# Shaping a minibinder against a clostridial arginine repressor

The starting design is a 70-residue minibinder that rests its helix, its second strand and the loop between them against a largely helical face of the arginine repressor from Clostridia.

Target sequence: MKSKRQQEILRLIAKYDIDTQEELRAKLAENGFNATQATVSRDMRDLKIIKSSGSDGRYKYVFQEPVNDAKLQTRYAKVLREAVKAVDVAIQLVVVNVYMGMAGAAAVAIDSLALEGVVGSIAGEDTLIVITKDNVSAERVCSFIKEAIK

Starting binder: SNSIRKYRLTITVVLKNGKEFVEVLVLERDAENDTMGDLIHAAGMYAQTFAQKVEKEGEVESVIYILEKL

Backbone model:
Amino acid sequence: MKSKRQQEILRLIAKYDIDTQEELRAKLAENGFNATQATVSRDMRDLKIIKSSGSDGRYKYVFQEPVNDAKLQTRYAKVLREAVKAVDVAIQLVVVNVYMGMAGAAAVAIDSLALEGVVGSIAGEDTLIVITKDNVSAERVCSFIKEAIK
Amino acid sequence: SNSIRKYRLTITVVLKNGKEFVEVLVLERDAENDTMGDLIHAAGMYAQTFAQKVEKEGEVESVIYILEKL
């Protein structure tokens, strides 16, 4: 769960081209969040914010969902697309209905993607249950699978 | 309460042509919420930013930084 300060960091770097930690800290202060440099640094690390080149050649802080190696993601997304019949959420569990005999392949794909919040999985013959740490994580994983199998 | 700890960060960037550039900052750590690791990570980010600015003046040979508790 992101704190209100962390949510504000994401809003600010989306709205402005911020390229230094001092500038980010100053904008946080303008918006009522007075945080130490150590705190801002920890938030940026926890949010996995990176400095990326903009279209004008200047760097800026960006937030991106963890996007694994695009080639690897494409391979495992193809496996999921071939294996998955349906996916749904039961609180912190993601229930994945798979074609008979494909649960093992789907489980390997899910494990290999290293999705955040996944605690583990159990594969039967036609069902894969992905165990996540909380409902937010389960919804995120479910959405990821739905997008991958489109 | 006074949980804020202050540190002097001194960054020295040396170019291959021998020129030196120094930046001094005061960084803060909230002892109740921040670790020393958090502070060290912040210091590294400030040093990288300064080195990138100095790189416009020439090729960087070294970047050294020191934290001193105030």

The binder's strand forms backbone hydrogen bonds with target Gln37 and Ala38. Binder Asp34 and Asp38 pair with target Arg42, and the helix runs on past target Ser41 and Met44 toward Lys51.

All structures and binding outcomes here are computational estimates, and none has been measured. Each design is compared with its parent, the best binder so far, and mutations always refer to the binder.

## p.Leu39Ile

What does swapping leucine for its isomer do? It is predicted to diminish binding sharply. Binder Leu39 rests against target Ala38, and the mutant cannot be placed reliably. Branching nearer the backbone may fit this helix position poorly.

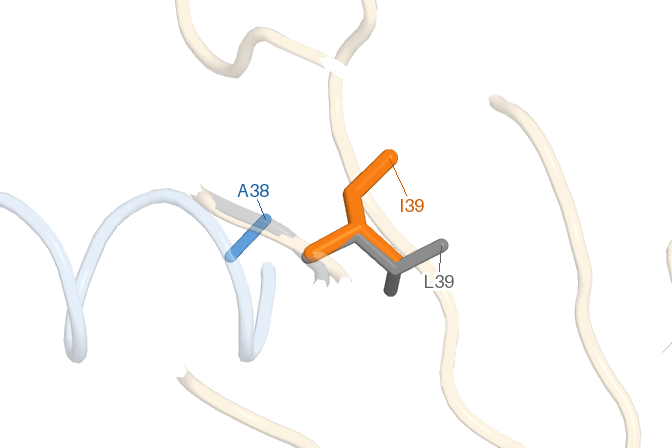
Position of p.Leu39Ile beside target Ala38, with the old side chain gray, the new one orange and the target blue. Dashes in these pictures mark polar contacts in a single prediction; a bond that most other predictions lack is treated as absent in the text.

## p.Ala42Leu, p.Tyr46Arg and p.Thr49Tyr

How does the helix take these three mutations? Together they are predicted to be very damaging. In the parent, Ala42 lies against target Gln37, Tyr46 hydrogen-bonds to target Glu22, and Thr49 touches target Thr20. No dependable pose remains. Crowding at 42 or 49 is plausible, but neither is isolated.

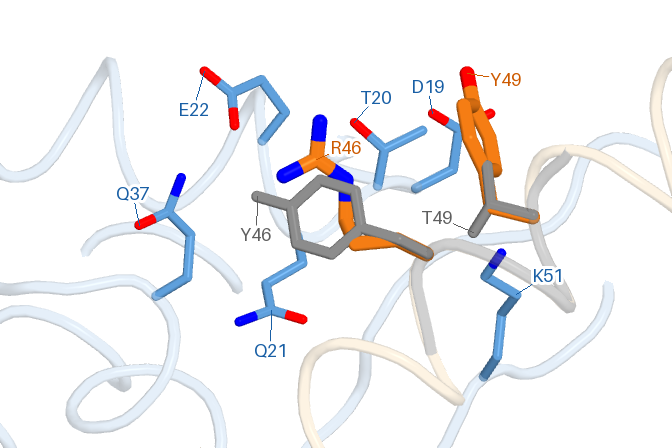
Mutations p.Tyr46Arg and p.Thr49Tyr near target Thr20, Glu22 and Gln37.

## p.Glu28Asn, p.Gly37Trp and p.Ala42Asn

What if an acid goes and two small residues grow? Predicted binding diminishes greatly, and the binder's position becomes uncertain. Asparagine cannot reproduce the salt bridge from binder Glu28 to target Arg25. Extra bulk may also obstruct the helix, where binder Gly37 grazes target Arg45 and Ala42 meets target Gln37.

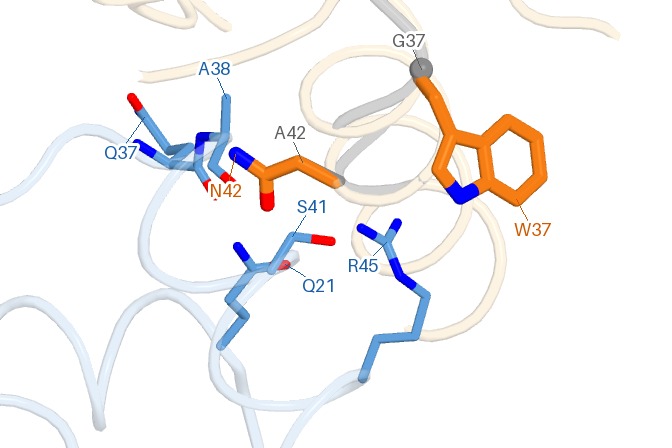
Mutations p.Gly37Trp and p.Ala42Asn with target Gln37, Ser41 and Arg45.

## p.His41Ser

How does serine compare with histidine? It is predicted to diminish binding. The parent's histidine hydrogen-bonds to target Ser41 and leans on target Arg45, while the mutant has no trustworthy placement. Serine may offer too little packing surface.

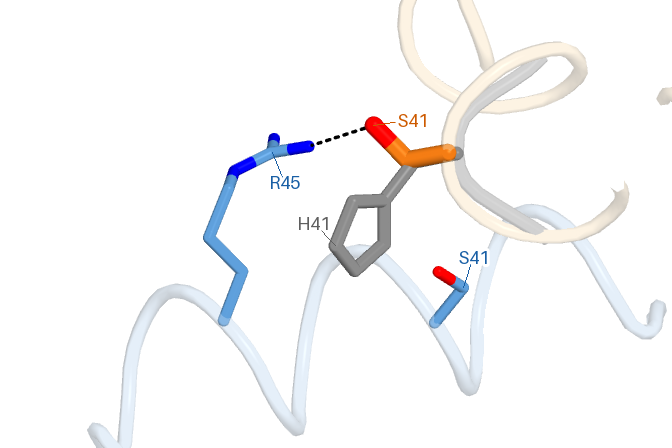
Mutation p.His41Ser opposite target Ser41 and Arg45.

## p.Asp34Glu and p.Ala42Gln

What comes of lengthening both side chains? The pair is predicted to be severely damaging. Binder Asp34 hydrogen-bonds to target Thr36 and Thr39, and binder Ala42 sits against target Gln37. The mutant finds no convincing pose, perhaps because either longer residue upsets this close fit.

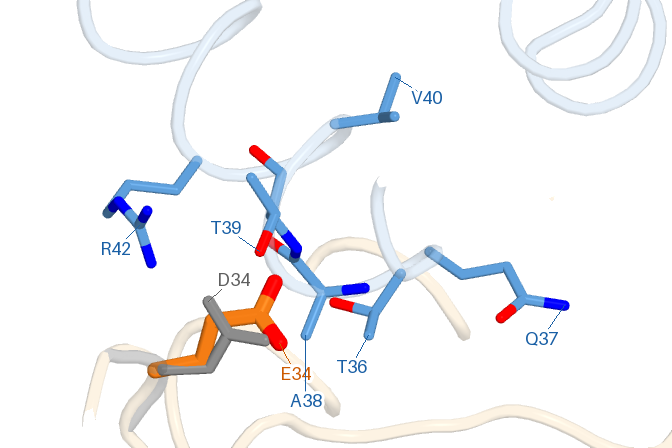
Mutation p.Asp34Glu among target Thr36, Thr39 and Arg42.

## p.Glu28Arg

What does reversing this charge do? It is predicted to diminish binding steeply. Binder Glu28 pairs with target Arg25, so arginine probably brings like charges together. The complex is too uncertain to show new contacts.

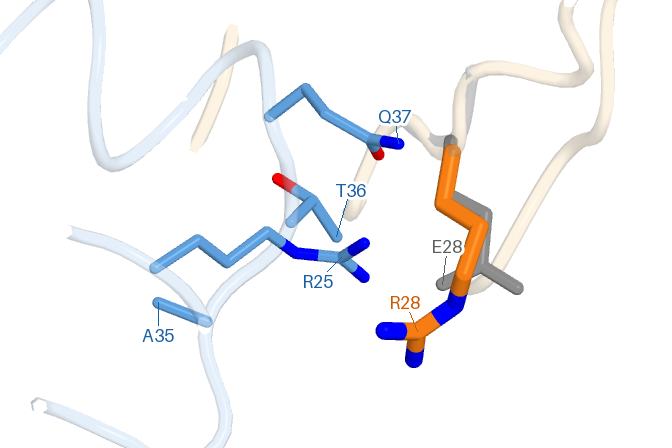
Mutation p.Glu28Arg near target Arg25 and Thr36.

## p.Asp34Tyr

How does a ring fare in the loop? Tyrosine is predicted to be highly damaging, with no reliable pose. It gives up the aspartate's salt bridge to target Arg42 and is probably too large to keep the bonds to target Thr36 and Thr39.

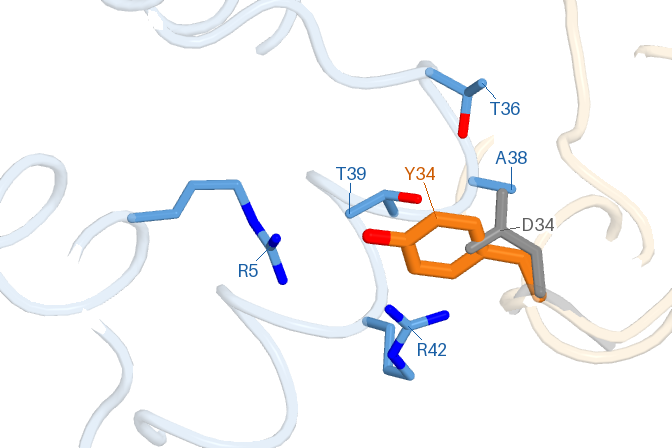
Mutation p.Asp34Tyr with target Thr36, Thr39 and Arg42.

## p.Asp30Asn, p.Asp38Glu and p.Tyr46Asn

What do these polar replacements do? They are predicted to diminish binding greatly. In the parent, Asp30 brushes target Thr36, Asp38 pairs with target Arg42 and Arg45, and Tyr46 covers target Gln21, Glu22 and Gln37. The mutant's placement is unresolved; the longer acid or the missing ring could be responsible.

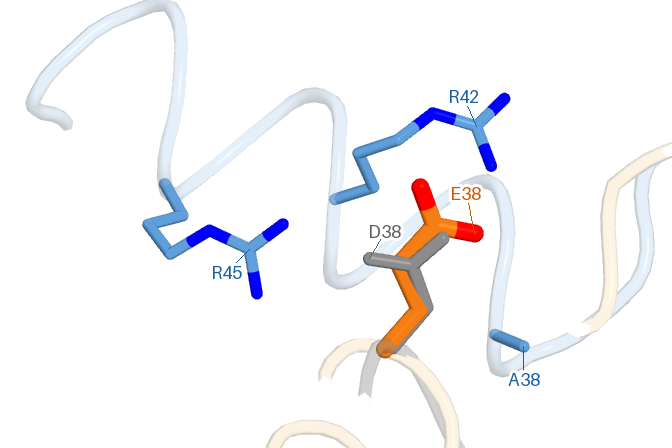
Mutation p.Asp38Glu facing target Arg42 and Arg45.

## p.Leu39Phe

What happens with phenylalanine at 39? It is predicted to be very damaging. Leucine's contact with target Ala38 again gives way to an uncertain pose. Since isoleucine and phenylalanine are both hydrophobic, shape seems to matter here. The starting design is still the parent.

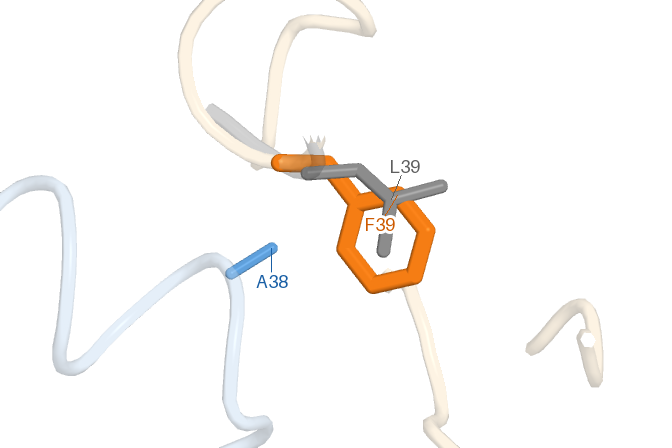
Mutation p.Leu39Phe beside target Ala38.

## p.Arg29Leu

What if leucine replaces this strand arginine? The mutation is predicted to boost binding and is carried forward. Arginine lies against target Ala38, whereas leucine only skims it and target Thr36. The pose shifts, and binder Thr49 gains a hydrogen bond to target Lys51. The benefit may come from repositioning, or from removing a positive charge near an arginine-rich surface.

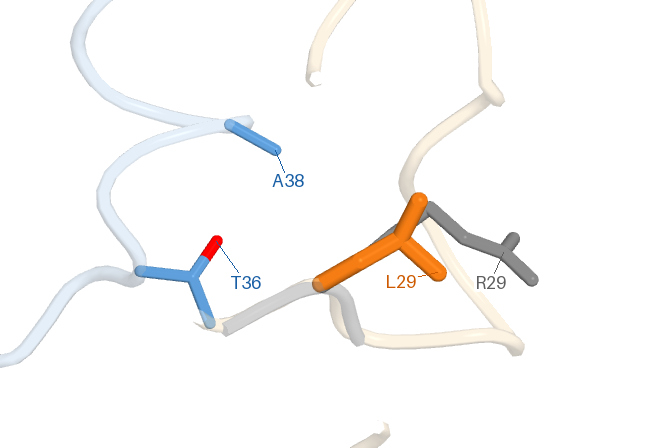
Mutation p.Arg29Leu near target Thr36 and Ala38.

## p.Met45Phe and p.Ile64Thr

How do these helix and strand mutations combine? They are predicted to be damaging. Binder Met45 touches target Ser41, Met44 and Tyr61, but phenylalanine keeps only Met44. Neither residue at binder position 64 makes steady contact, so the rigid ring is the likelier cause, though unproven.

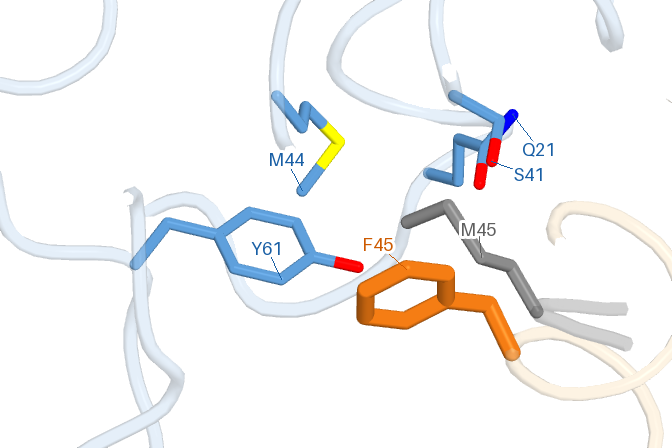
Mutation p.Met45Phe among target Ser41, Met44 and Tyr61.

## p.Ile40Gln and p.Gln52Asp

What does a more polar, more acidic helix do? The pair is predicted to be advantageous and gives the new parent. Binder Gln52 hydrogen-bonds to target Lys51; aspartate instead forms salt bridges with target Lys51 and Arg75, still touching target Tyr59. Binder Gln40 just reaches target Gly104, where isoleucine has no steady contact. Charge pairing is a plausible explanation, although the mutations are not separated.

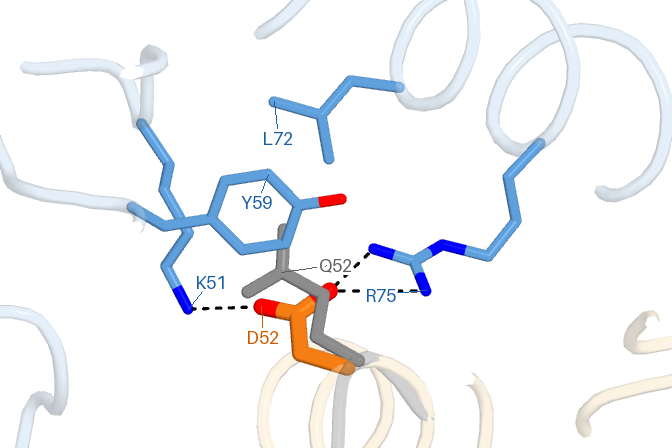
Mutation p.Gln52Asp with target Lys51, Tyr59 and Arg75.

## p.Ala42His

What happens when position 42 alone grows? Histidine is predicted to diminish binding drastically. Alanine nestles against target Gln37 while its backbone hydrogen-bonds to target Ser41. The mutant cannot be placed with confidence, like every design with a larger residue here, which suggests there is little room.

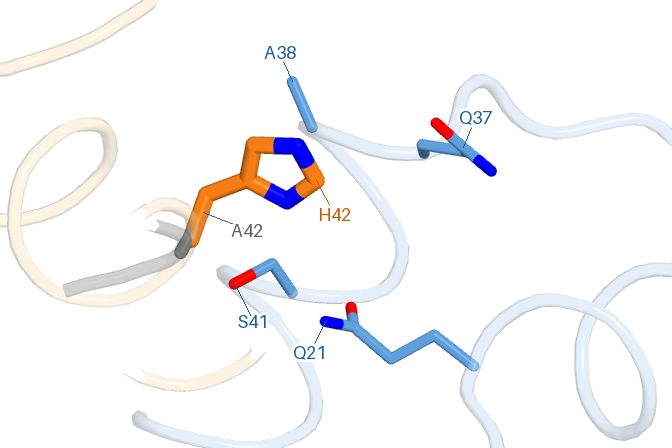
Mutation p.Ala42His beside target Gln37 and Ser41.

## p.Leu27Ile and p.Thr49Asp

What do an isomer swap and another acid bring? They are predicted to boost binding, and both are kept. Binder residue 27 touches target Gln37 either way. Binder Asp49 turns threonine's hydrogen bond with target Lys51 into a salt bridge and adds hydrogen bonds to target Tyr61 and the Gln21 backbone. These gains may outweigh losses elsewhere, including binder Glu28's bridge to target Arg25.

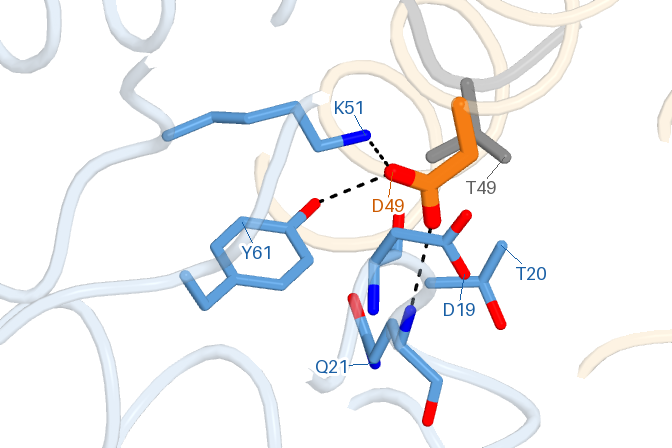
Mutation p.Thr49Asp among target Gln21, Lys51 and Tyr61.

## p.Met45Phe and p.Gln48Glu

How does phenylalanine fare alongside a new glutamate? The combination is predicted to diminish binding. Binder residue 45 trades target Ser41 for Gln21, and residue 48 trades hydrogen bonds to target Arg75 for a salt bridge. These local changes do not explain the result, though the binder's third strand also loses contacts with target Arg81 and Glu82.

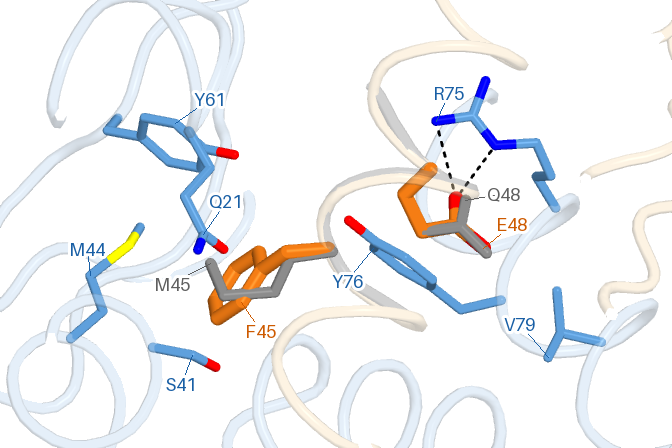
Mutations p.Met45Phe and p.Gln48Glu near target Met44, Tyr61 and Arg75.

## p.His41Thr, p.Gln48Glu and p.Tyr65Ala

What if that glutamate comes with two smaller residues? The trio is predicted to be advantageous and gives the next parent. Binder Thr41 touches target Ser41 and hydrogen-bonds to target Arg45, reversing histidine's roles with them. Binder Ala65 gives up tyrosine's contacts with target Gly104 and Ala105 for a backbone hydrogen bond to target Met100. Binder Glu48 leaves target Arg75 for Val79, close to the like charge of target Glu82. Smaller side chains may let the binder settle differently, but no single mutation can be credited.

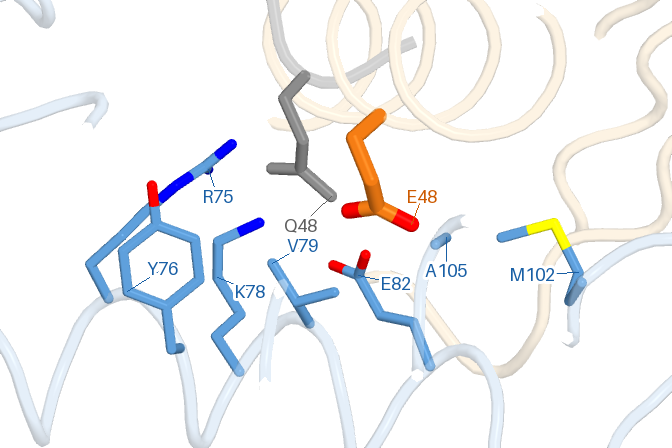
Mutation p.Gln48Glu with target Arg75, Val79 and Glu82.

## p.Leu39Ala and p.Glu48Asn

What follows from shortening these helix residues? The pair is predicted to be damaging. Binder Asn48 exchanges target Val79 for hydrogen bonds to target Arg75 and Tyr76, but binder Ala39 scarcely reaches target Ala38. Lost leucine packing may contribute, as may the loss of binder Asp52's salt bridge to target Lys78.

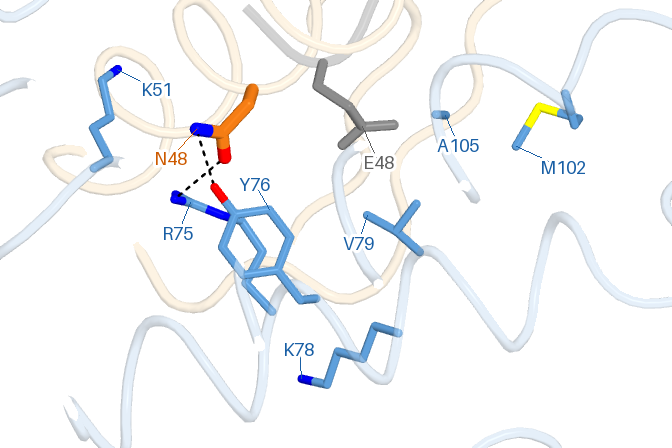
Mutation p.Glu48Asn near target Arg75, Tyr76 and Val79.

## p.Asp38Glu and p.Glu61Asp

What if two acids swap lengths? Predicted binding diminishes sharply, so the parent stays. Binder residue 38 keeps its contacts with target Ala38, Ser41 and Arg42, and residue 61 still only grazes target Glu82, so direct contacts explain little. Binder Val26, Thr41 and Ala42 lose hydrogen bonds to the target, hinting at a disturbed fit.

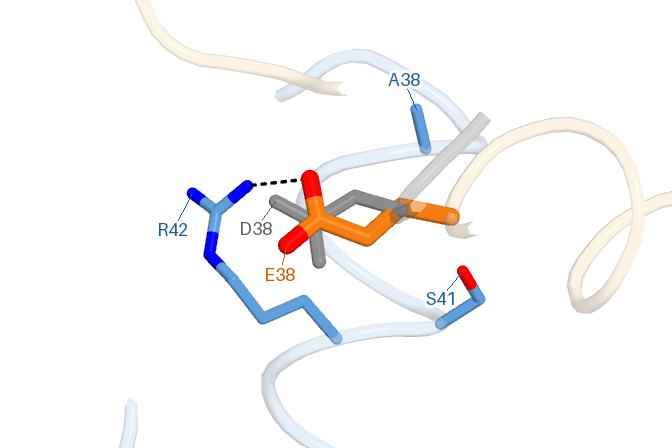
Mutation p.Asp38Glu beside target Ala38, Ser41 and Arg42.

## The resulting binder

The best design carries p.Leu27Ile, p.Arg29Leu, p.Ile40Gln, p.His41Thr, p.Gln48Glu, p.Thr49Asp, p.Gln52Asp and p.Tyr65Ala. Together they are predicted to boost binding greatly over the start, with a confidently modelled interface.

Final binder: SNSIRKYRLTITVVLKNGKEFVEVLVIELDAENDTMGDLQTAAGMYAEDFADKVEKEGEVESVIAILEKL

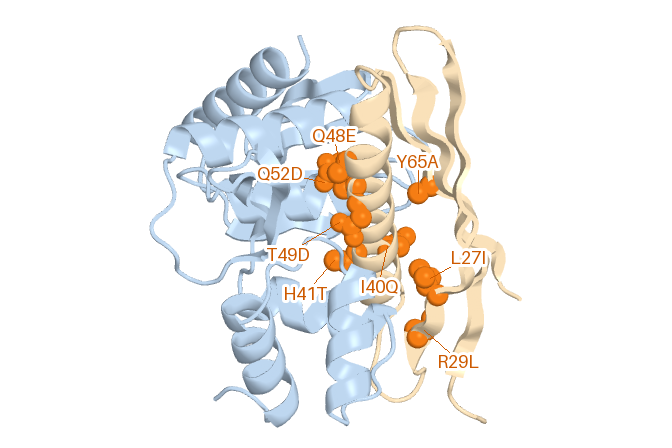
The whole final complex, with the target pale blue, the binder pale orange and mutated side chains as orange spheres.

## What this target wants

The predictions favor short acids facing the target's basic residues: binder Asp34 and Asp38 at target Arg42, and binder Asp49 and Asp52 at target Lys51, with Asp52 also reaching target Arg75 and Lys78. Between these clusters, they favor a closely fitted binder helix with leucine at 39, a tiny alanine at 42, flexible methionine at 45 and tyrosine at 46. Backbone hydrogen bonds secure the flanks, from binder positions 26 and 28 to target Gln37 and Ala38, and from 63 and 65 to target Glu82 and Met100.

On the binder, the predictions argue against bulk at 34 or 42, positive charge at 28, serine at 41 and reshaping Leu39, and they prefer leucine to arginine at 29. Longer acids at 34 or 38, phenylalanine at 45 and loss of Tyr46 also look unfavorable, though that evidence comes only from combined mutations.